# Nanobody mutations against a LytTR family DNA-binding protein

The target was a LytTR family transcriptional regulator DNA-binding domain-containing protein from the Bacillus cereus group.

Target sequence: MNKLQIHLNGGEKYTISMSLEQLEGVITTDEGKLKNELVRIERYIINPTHISSILEKDSSSAKFLGV

Starting nanobody, numbered sequentially: EVQLVESGGGTVQPGGSLRLSCEVSGTGITIKQMGWDRQAPGKQRELVATIYSNGIKVYADSVKGRFAISRDKDKNTVYLEMNNLKPEDTAVYYCDVFIRDLGLGRYVPSWGQGTQVTVSS

The two are predicted to dock like this:
């Protein structure tokens, strides 16, 4: 299970449950540029141009147990 | 104005399957993403699945591997295929869309009225 922490320019921190690859696909255009529009990610509505950093969190539950 | 028409709910035995549908219609709108929320009695509403316009799908951990979200771009319809249903999946399921209303120049979240899914023995 992948967790990401998104830091916004205003100091907000949001933890979301998706991989970095998924997040990149959600916040970028087909040309690979950051979207400059509101995007809904889980229950958050953010403009990707306001993201200052993204932290990948360790997934301590990343075992292949057949689930 | 945006209209959401949900269908496909019902009662099923554990291990059963259901398919929910939500057709989104309206003029002067662009659909940015579609998805499904649910709310069980006495619990907070939770996100179940989301599909973005580029085809990226995101699921809640509790439904991964059992539920599949899809969309029909031609009809602006989102589907939720629910397999191996469990009593814990019993809830009202809401179609959940995020749109750009071109006439108002605004982003608008919209939800349907909900459809009941009951999983009981």
């Amino acid at each position: 299970m992948n967790k990401l922490q998104i830091h916004l320019n205003g100091g907000e921190k949001y933890t979301i449950s998706m991989s970095l690859e998924q997040l990149e696909g959600v916040i970028t255009t087909d040309e690979g540029k950051l979207k400059n529009e509101l995007v809904r990610i889980e229950r958050y509505i953010i403009n990707p141009t306001h993201i200052s950093s993204i932290l990948e969190k360790d997934s301590s539950s990343a075992k292949f147990l057949g689930v | 104005e945006v209209q959401l028409v949900e269908s496909g709910g019902g009662t099923v035995q554990p291990g059963g399957s259901l398919r929910l549908s939500c057709e989104v219609s309206g003029t002067g709108i662009t659909i940015k993403q579609m998805g499904w929320d649910r709310q069980a009695p006495g619990k907070q509403r939770e996100l179940v699945a989301t599909i973005y316009s580029n085809g990226i799908k995101v699921y809640a951990d509790s439904v991964k591997g059992r539920f599949a979200i899809s969309r029909d771009k031609d009809k602006n319809t989102v589907y939720l295929e629910m397999n191996n249903l469990k009593p814990e999946d019993t809830a009202v399921y809401y179609c959940d869309v995020f749109i750009r209303d071109l006439g108002l120049g605004r982003y608008v979240p919209s939800w349907g009225q909900g459809t009941q899914v009951t999983v009981s023995s």

All structures were computer models, and their effects on binding were predicted rather than measured.

## N54→T

When introduced into the binder, N54→T was predicted to impair binding. In CDR2, N54 had hydrogen-bonded to the backbone of target G25. Threonine can also donate such a bond, so that contact alone did not explain why the candidate lacked a reliable pose. The starting design remained the parent.

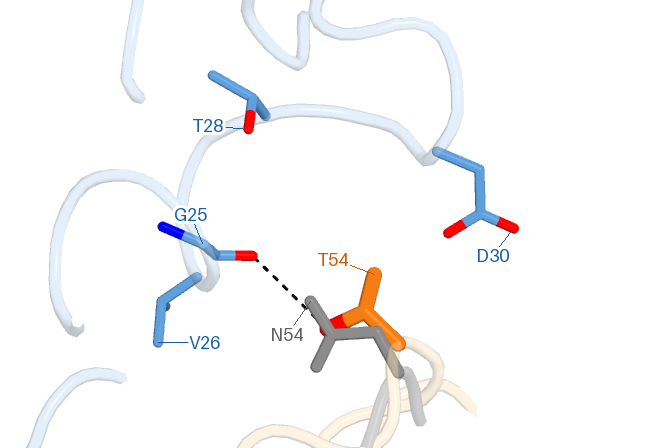
N54→T near target G25, V26, T28 and D30, with the old side chain gray, the new one orange and target residues blue. Throughout, dashed lines are the polar contacts of just the one model drawn; the text counts only contacts that most of the models share.

## K32→T

For K32→T, the prediction was reduced binding. The CDR1 lysine had formed a salt bridge with target E37, which a short, neutral threonine could not replace. That loss may explain why no convincing complex emerged, and K32 was retained.

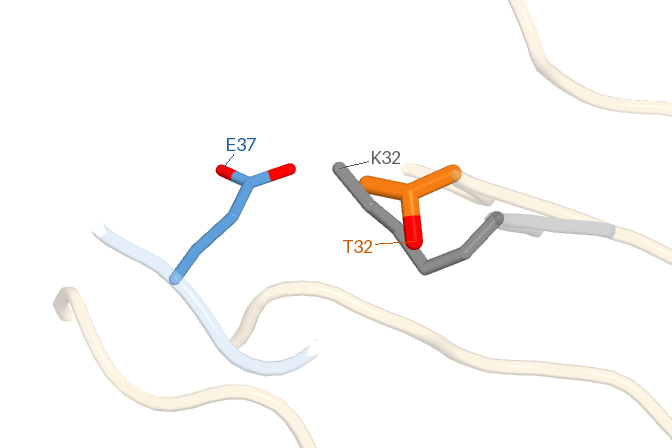
K32→T beside target E37.

## Q33→L/F98→Y/G103→R

In this binder, Q33→L/F98→Y/G103→R lowered predicted binding and was dropped. Q33 in CDR1 had hydrogen-bonded to the backbone of target R40. In CDR3, F98 had rested against target L38, R40 and I45, while G103 had no consistent partner. Leucine's side chain cannot hydrogen-bond, but the uncertain pose left the cause open.

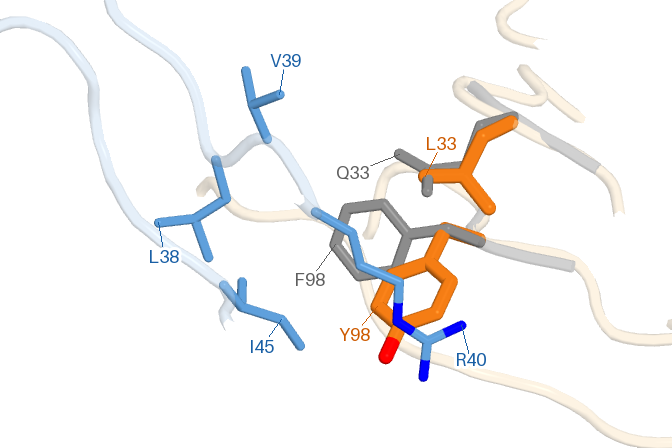
F98→Y and Q33→L overlaid on the parent's pose, with target L38, V39, R40 and I45.

## N54→D/D96→V

The computed consequence of N54→D/D96→V was a loss in complex formation, so the parent stood. The mutations removed a hydrogen-bond donor facing target G25 and the CDR3 carboxylate paired with target R40. Either could have accounted for the poorly defined complex.

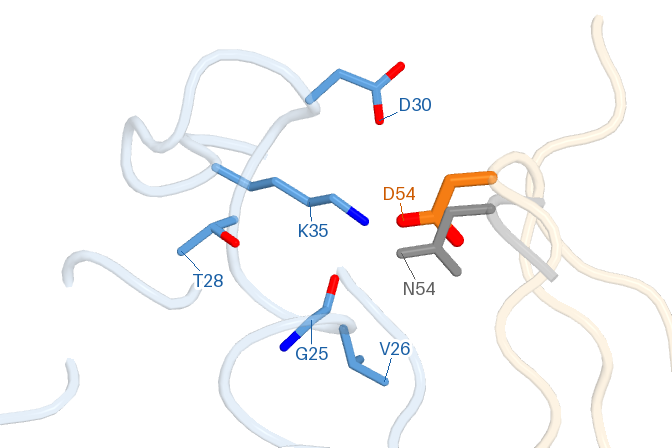
N54→D near target G25, V26, T28, D30 and K35.

## Q33→E/I56→Y/D96→Q

With Q33→E/I56→Y/D96→Q in place, the binder was predicted to underperform the parent and was set aside. Q33 and D96 had both engaged target R40, and I56 in CDR2 had lain against G25 and V26 on a target helix. No dependable pose distinguished a disturbed arginine site from crowding at the helix.

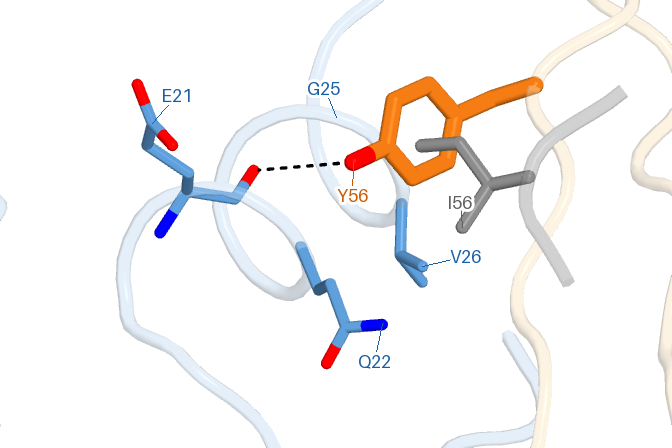
I56→Y beside target E21, Q22, G25 and V26.

## V58→Y

Introducing V58→Y weakened predicted binding, and valine was kept. This CDR2 residue had made a hydrophobic contact with target M18. The candidate could not be placed with confidence, perhaps because the aromatic ring needed more room.

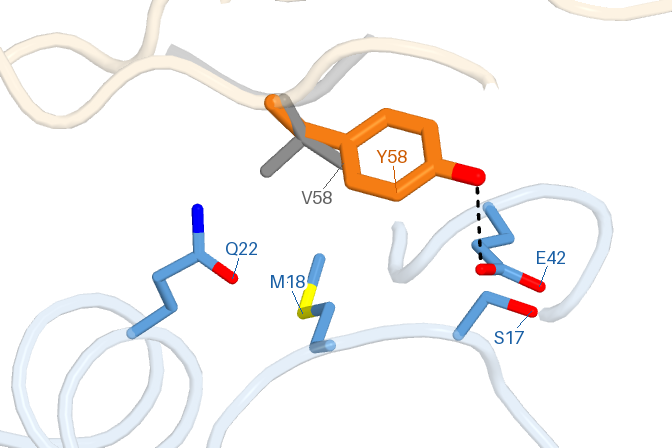
V58→Y near target S17, M18, Q22 and E42.

## V58→Q/F98→Q

The predicted call on V58→Q/F98→Q was reduced binding, and neither mutation was adopted. V58 had touched target M18, and F98 had covered target L38, R40 and I45. Polar glutamines probably suited these packing roles poorly, although no trustworthy pose confirmed this.

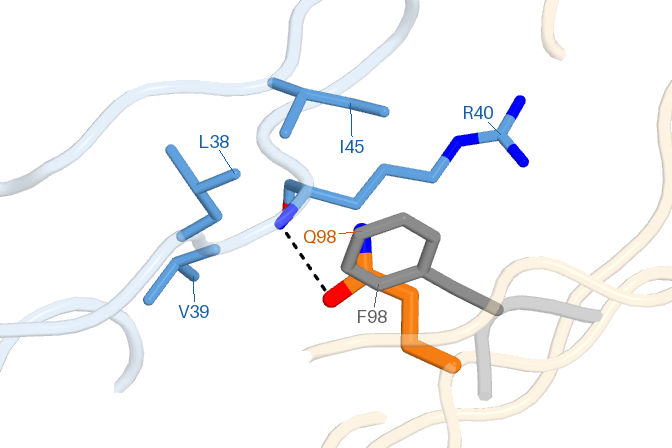
F98→Q with target L38, V39, R40 and I45.

## Q33→R

In this binder, Q33→R reduced predicted binding and was discarded. Glutamine had lain against target R40 and bonded to its backbone. A longer, positive side chain may have crowded or repelled that arginine, leaving the binding mode unresolved.

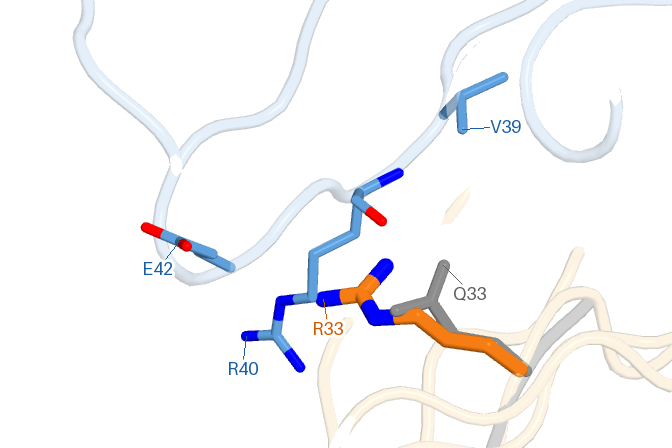
Q33→R overlaid on the parent's pose, with target V39, R40 and E42.

## Y52→N/D96→E/V97→L

For complex formation, Y52→N/D96→E/V97→L meant a predicted loss, leaving the parent unchanged. Y52 in CDR2 had contacted target V26 and hydrogen-bonded to the backbone of target R40. Binder D96 had paired with that arginine, which V97 only grazed. Removing the ring or lengthening the acid could have mattered, but the pose was too uncertain to tell.

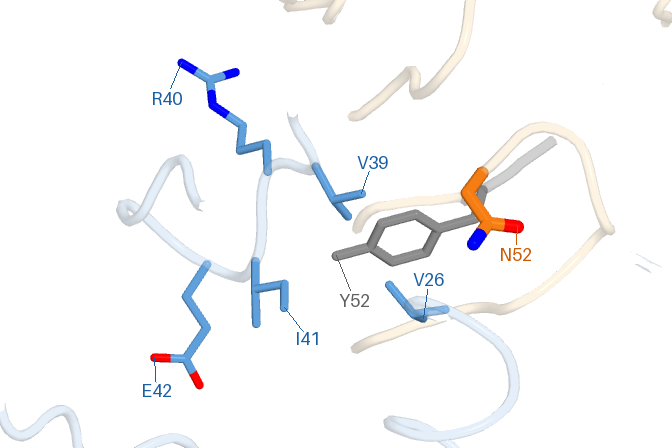
Y52→N overlaid on the parent's pose, with target V26 and V39 through E42.

## Y52→W/N54→G/Y107→K

Carrying Y52→W/N54→G/Y107→K, the binder fell behind the parent in predicted binding and was not kept. The mutations enlarged the ring against target V26, removed the amide bonded to target G25, and put a charge where CDR3 had touched target L38. Without a credible pose, their effects could not be separated.

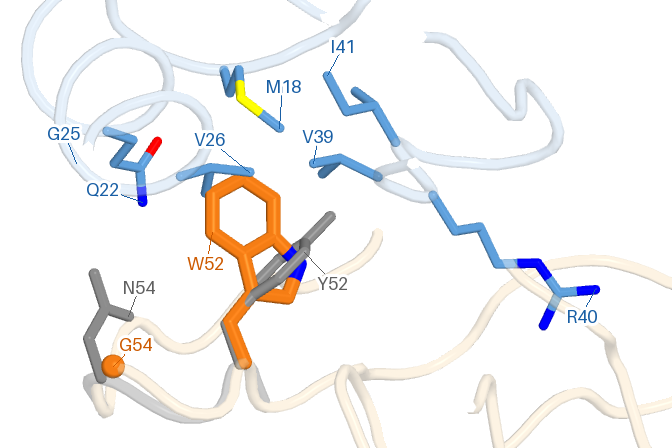
Y52→W and N54→G overlaid on the parent's pose, near target M18, G25, V26, R40 and I41.

## Y52→W

Introduced alone, Y52→W improved predicted binding. Tryptophan preserved the contact with target V26 and the hydrogen bond to the backbone of target R40, and it also reached target I41. The larger indole probably covered more hydrophobic surface while still supplying a donor. Elsewhere, binder Q33 gained a hydrogen bond to target R40, and framework D37 gained a salt bridge with target R43.

This candidate became the parent. Its result suggested that the preceding loss had involved N54→G, Y107→K or both.

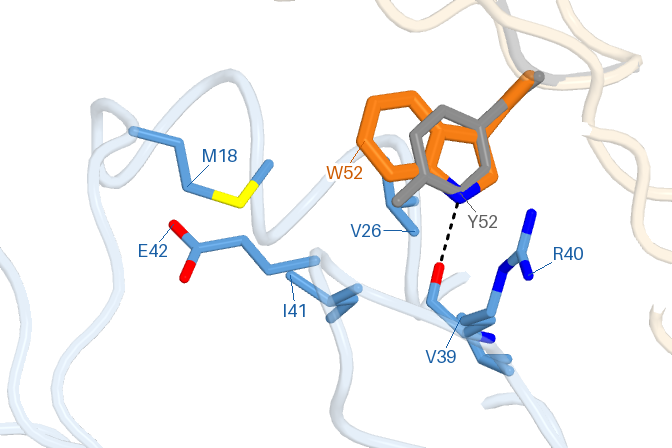
Y52→W with target M18, V26 and V39 through E42.

## I56→M

The prediction for I56→M was weaker binding, so isoleucine stayed. It had fitted against target Q22, G25 and V26, whereas methionine missed G25. Binder W52 also lost target I41, V58 lost target M18, and the K57 backbone lost its hydrogen bond to target Q22. The compact, branched isoleucine apparently helped seat CDR2 as a whole.

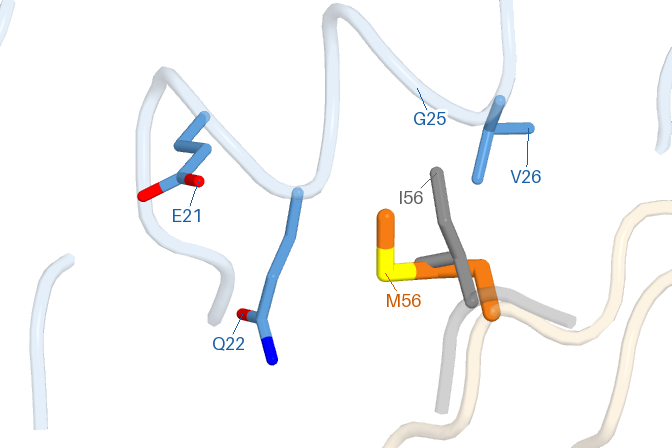
I56→M beside target E21, Q22, G25 and V26.

## I56→K

In this binder, I56→K sharply reduced predicted binding and was rejected. Isoleucine's packing against target Q22, G25 and V26 gave way to an ill-defined complex. A flexible, charged side chain was probably costly to bury against this largely nonpolar patch.

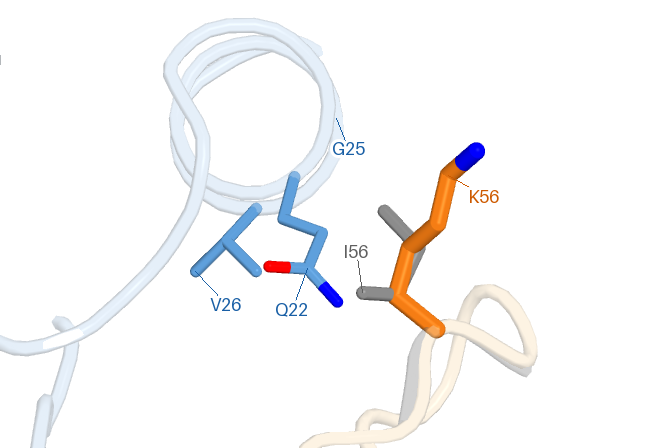
I56→K overlaid on the parent's pose, with target Q22, G25 and V26.

## R100→Y/P109→V

The modelled consequence of R100→Y/P109→V was a gain in complex formation, and both CDR3 mutations were carried forward. V109 packed against target R40, which proline had only brushed, although binder Q33 lost its bond to that residue's backbone. Position 100 had no consistent contact before or after. The added packing was a plausible cause, but neither mutation was tested alone.

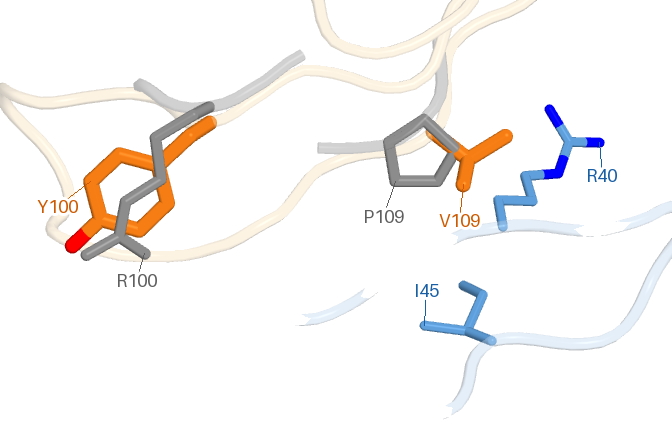
P109→V and R100→Y with target R40 and I45.

## S53→D/N54→T/F98→Y

With S53→D/N54→T/F98→Y in place, the binder was predicted to outperform the parent and replaced it. In CDR2, D53 formed a salt bridge with target K35 where serine had lacked a stable partner, and T54 kept the bond to the backbone of target G25. Y98 retained the packing against target L38, V39, R40 and I45 and added a hydrogen bond to the L38 backbone.

Binder Q33 regained its bond to the target R40 backbone, and D96 gained a salt bridge with target R43. Meanwhile, W52 lost target I41 and Y107 lost its bond to the target L38 backbone. Since N54→T alone had been unfavorable, the other mutations or the changed parent may have compensated for it.

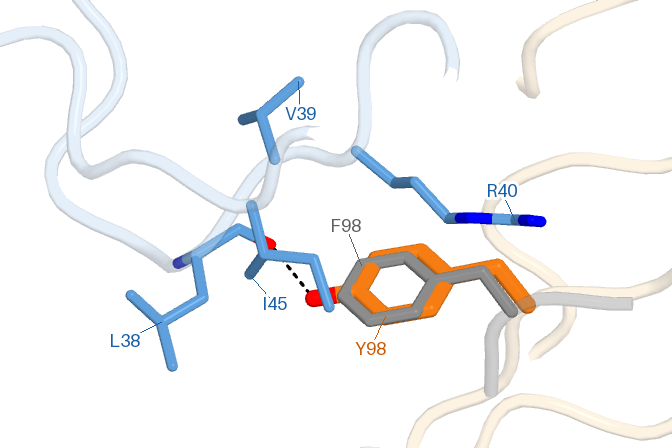
F98→Y with target L38, V39, R40 and I45.

## W52→Y/K57→I/Y98→M

Introduced together, W52→Y/K57→I/Y98→M greatly impaired predicted binding, and the parent was retained. Y52 still engaged target V26 and R40 but traded M18 for V39. I57 only skimmed target Q22, losing the backbone hydrogen bond. M98 gave up target I45 and the bond to the target L38 backbone.

Binder D37 also switched from target R43 to R40, and Q33 lost a hydrogen bond to target R40. These changes apparently outweighed a new Y107 contact with target E37 and the separation of binder R45 from the like-charged target R43.

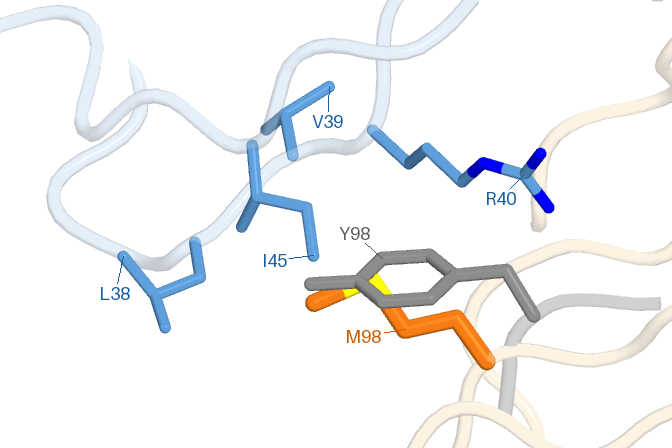
Y98→M with target L38, V39, R40 and I45.

## Y52→W/S53→D/N54→T/F98→Y/R100→Y/P109→V

The best design combined these mutations. It was predicted to bind far better than the starting nanobody, with moderate confidence in its modelled interface.

Final sequence: EVQLVESGGGTVQPGGSLRLSCEVSGTGITIKQMGWDRQAPGKQRELVATIWDTGIKVYADSVKGRFAISRDKDKNTVYLEMNNLKPEDTAVYYCDVYIYDLGLGRYVVSWGQGTQVTVSS

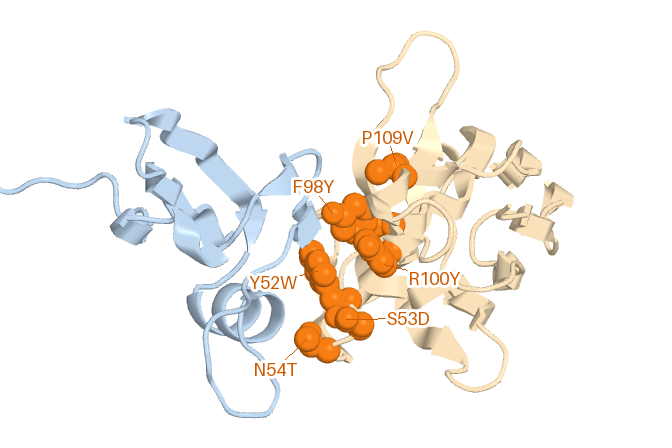
The final complex, with the target pale blue, the binder pale orange and side chains that differ from the start as orange spheres.

## What the predictions favored

The predictions favored a binder that surrounded target R40, using a hydrogen-bonding glutamine at 33, an aspartate at 96, valine packing at 109, and aromatic hydrogen-bond donors at 52 and 98. Tryptophan at 52 was the only gain isolated by a single mutation. Around this core, complementary charges paired binder K32 with target E37, binder D53 with target K35, and binder D37 and D96 with target R43.

Against the target helix and M18, the models preferred compact, branched hydrophobic residues at binder positions 56 and 58, with a small polar residue at 54 bonding to the target G25 backbone. The clearest things to avoid in the binder were lysine or methionine at 56, a bulky ring at 58, arginine at 33 and loss of the positive charge at 32.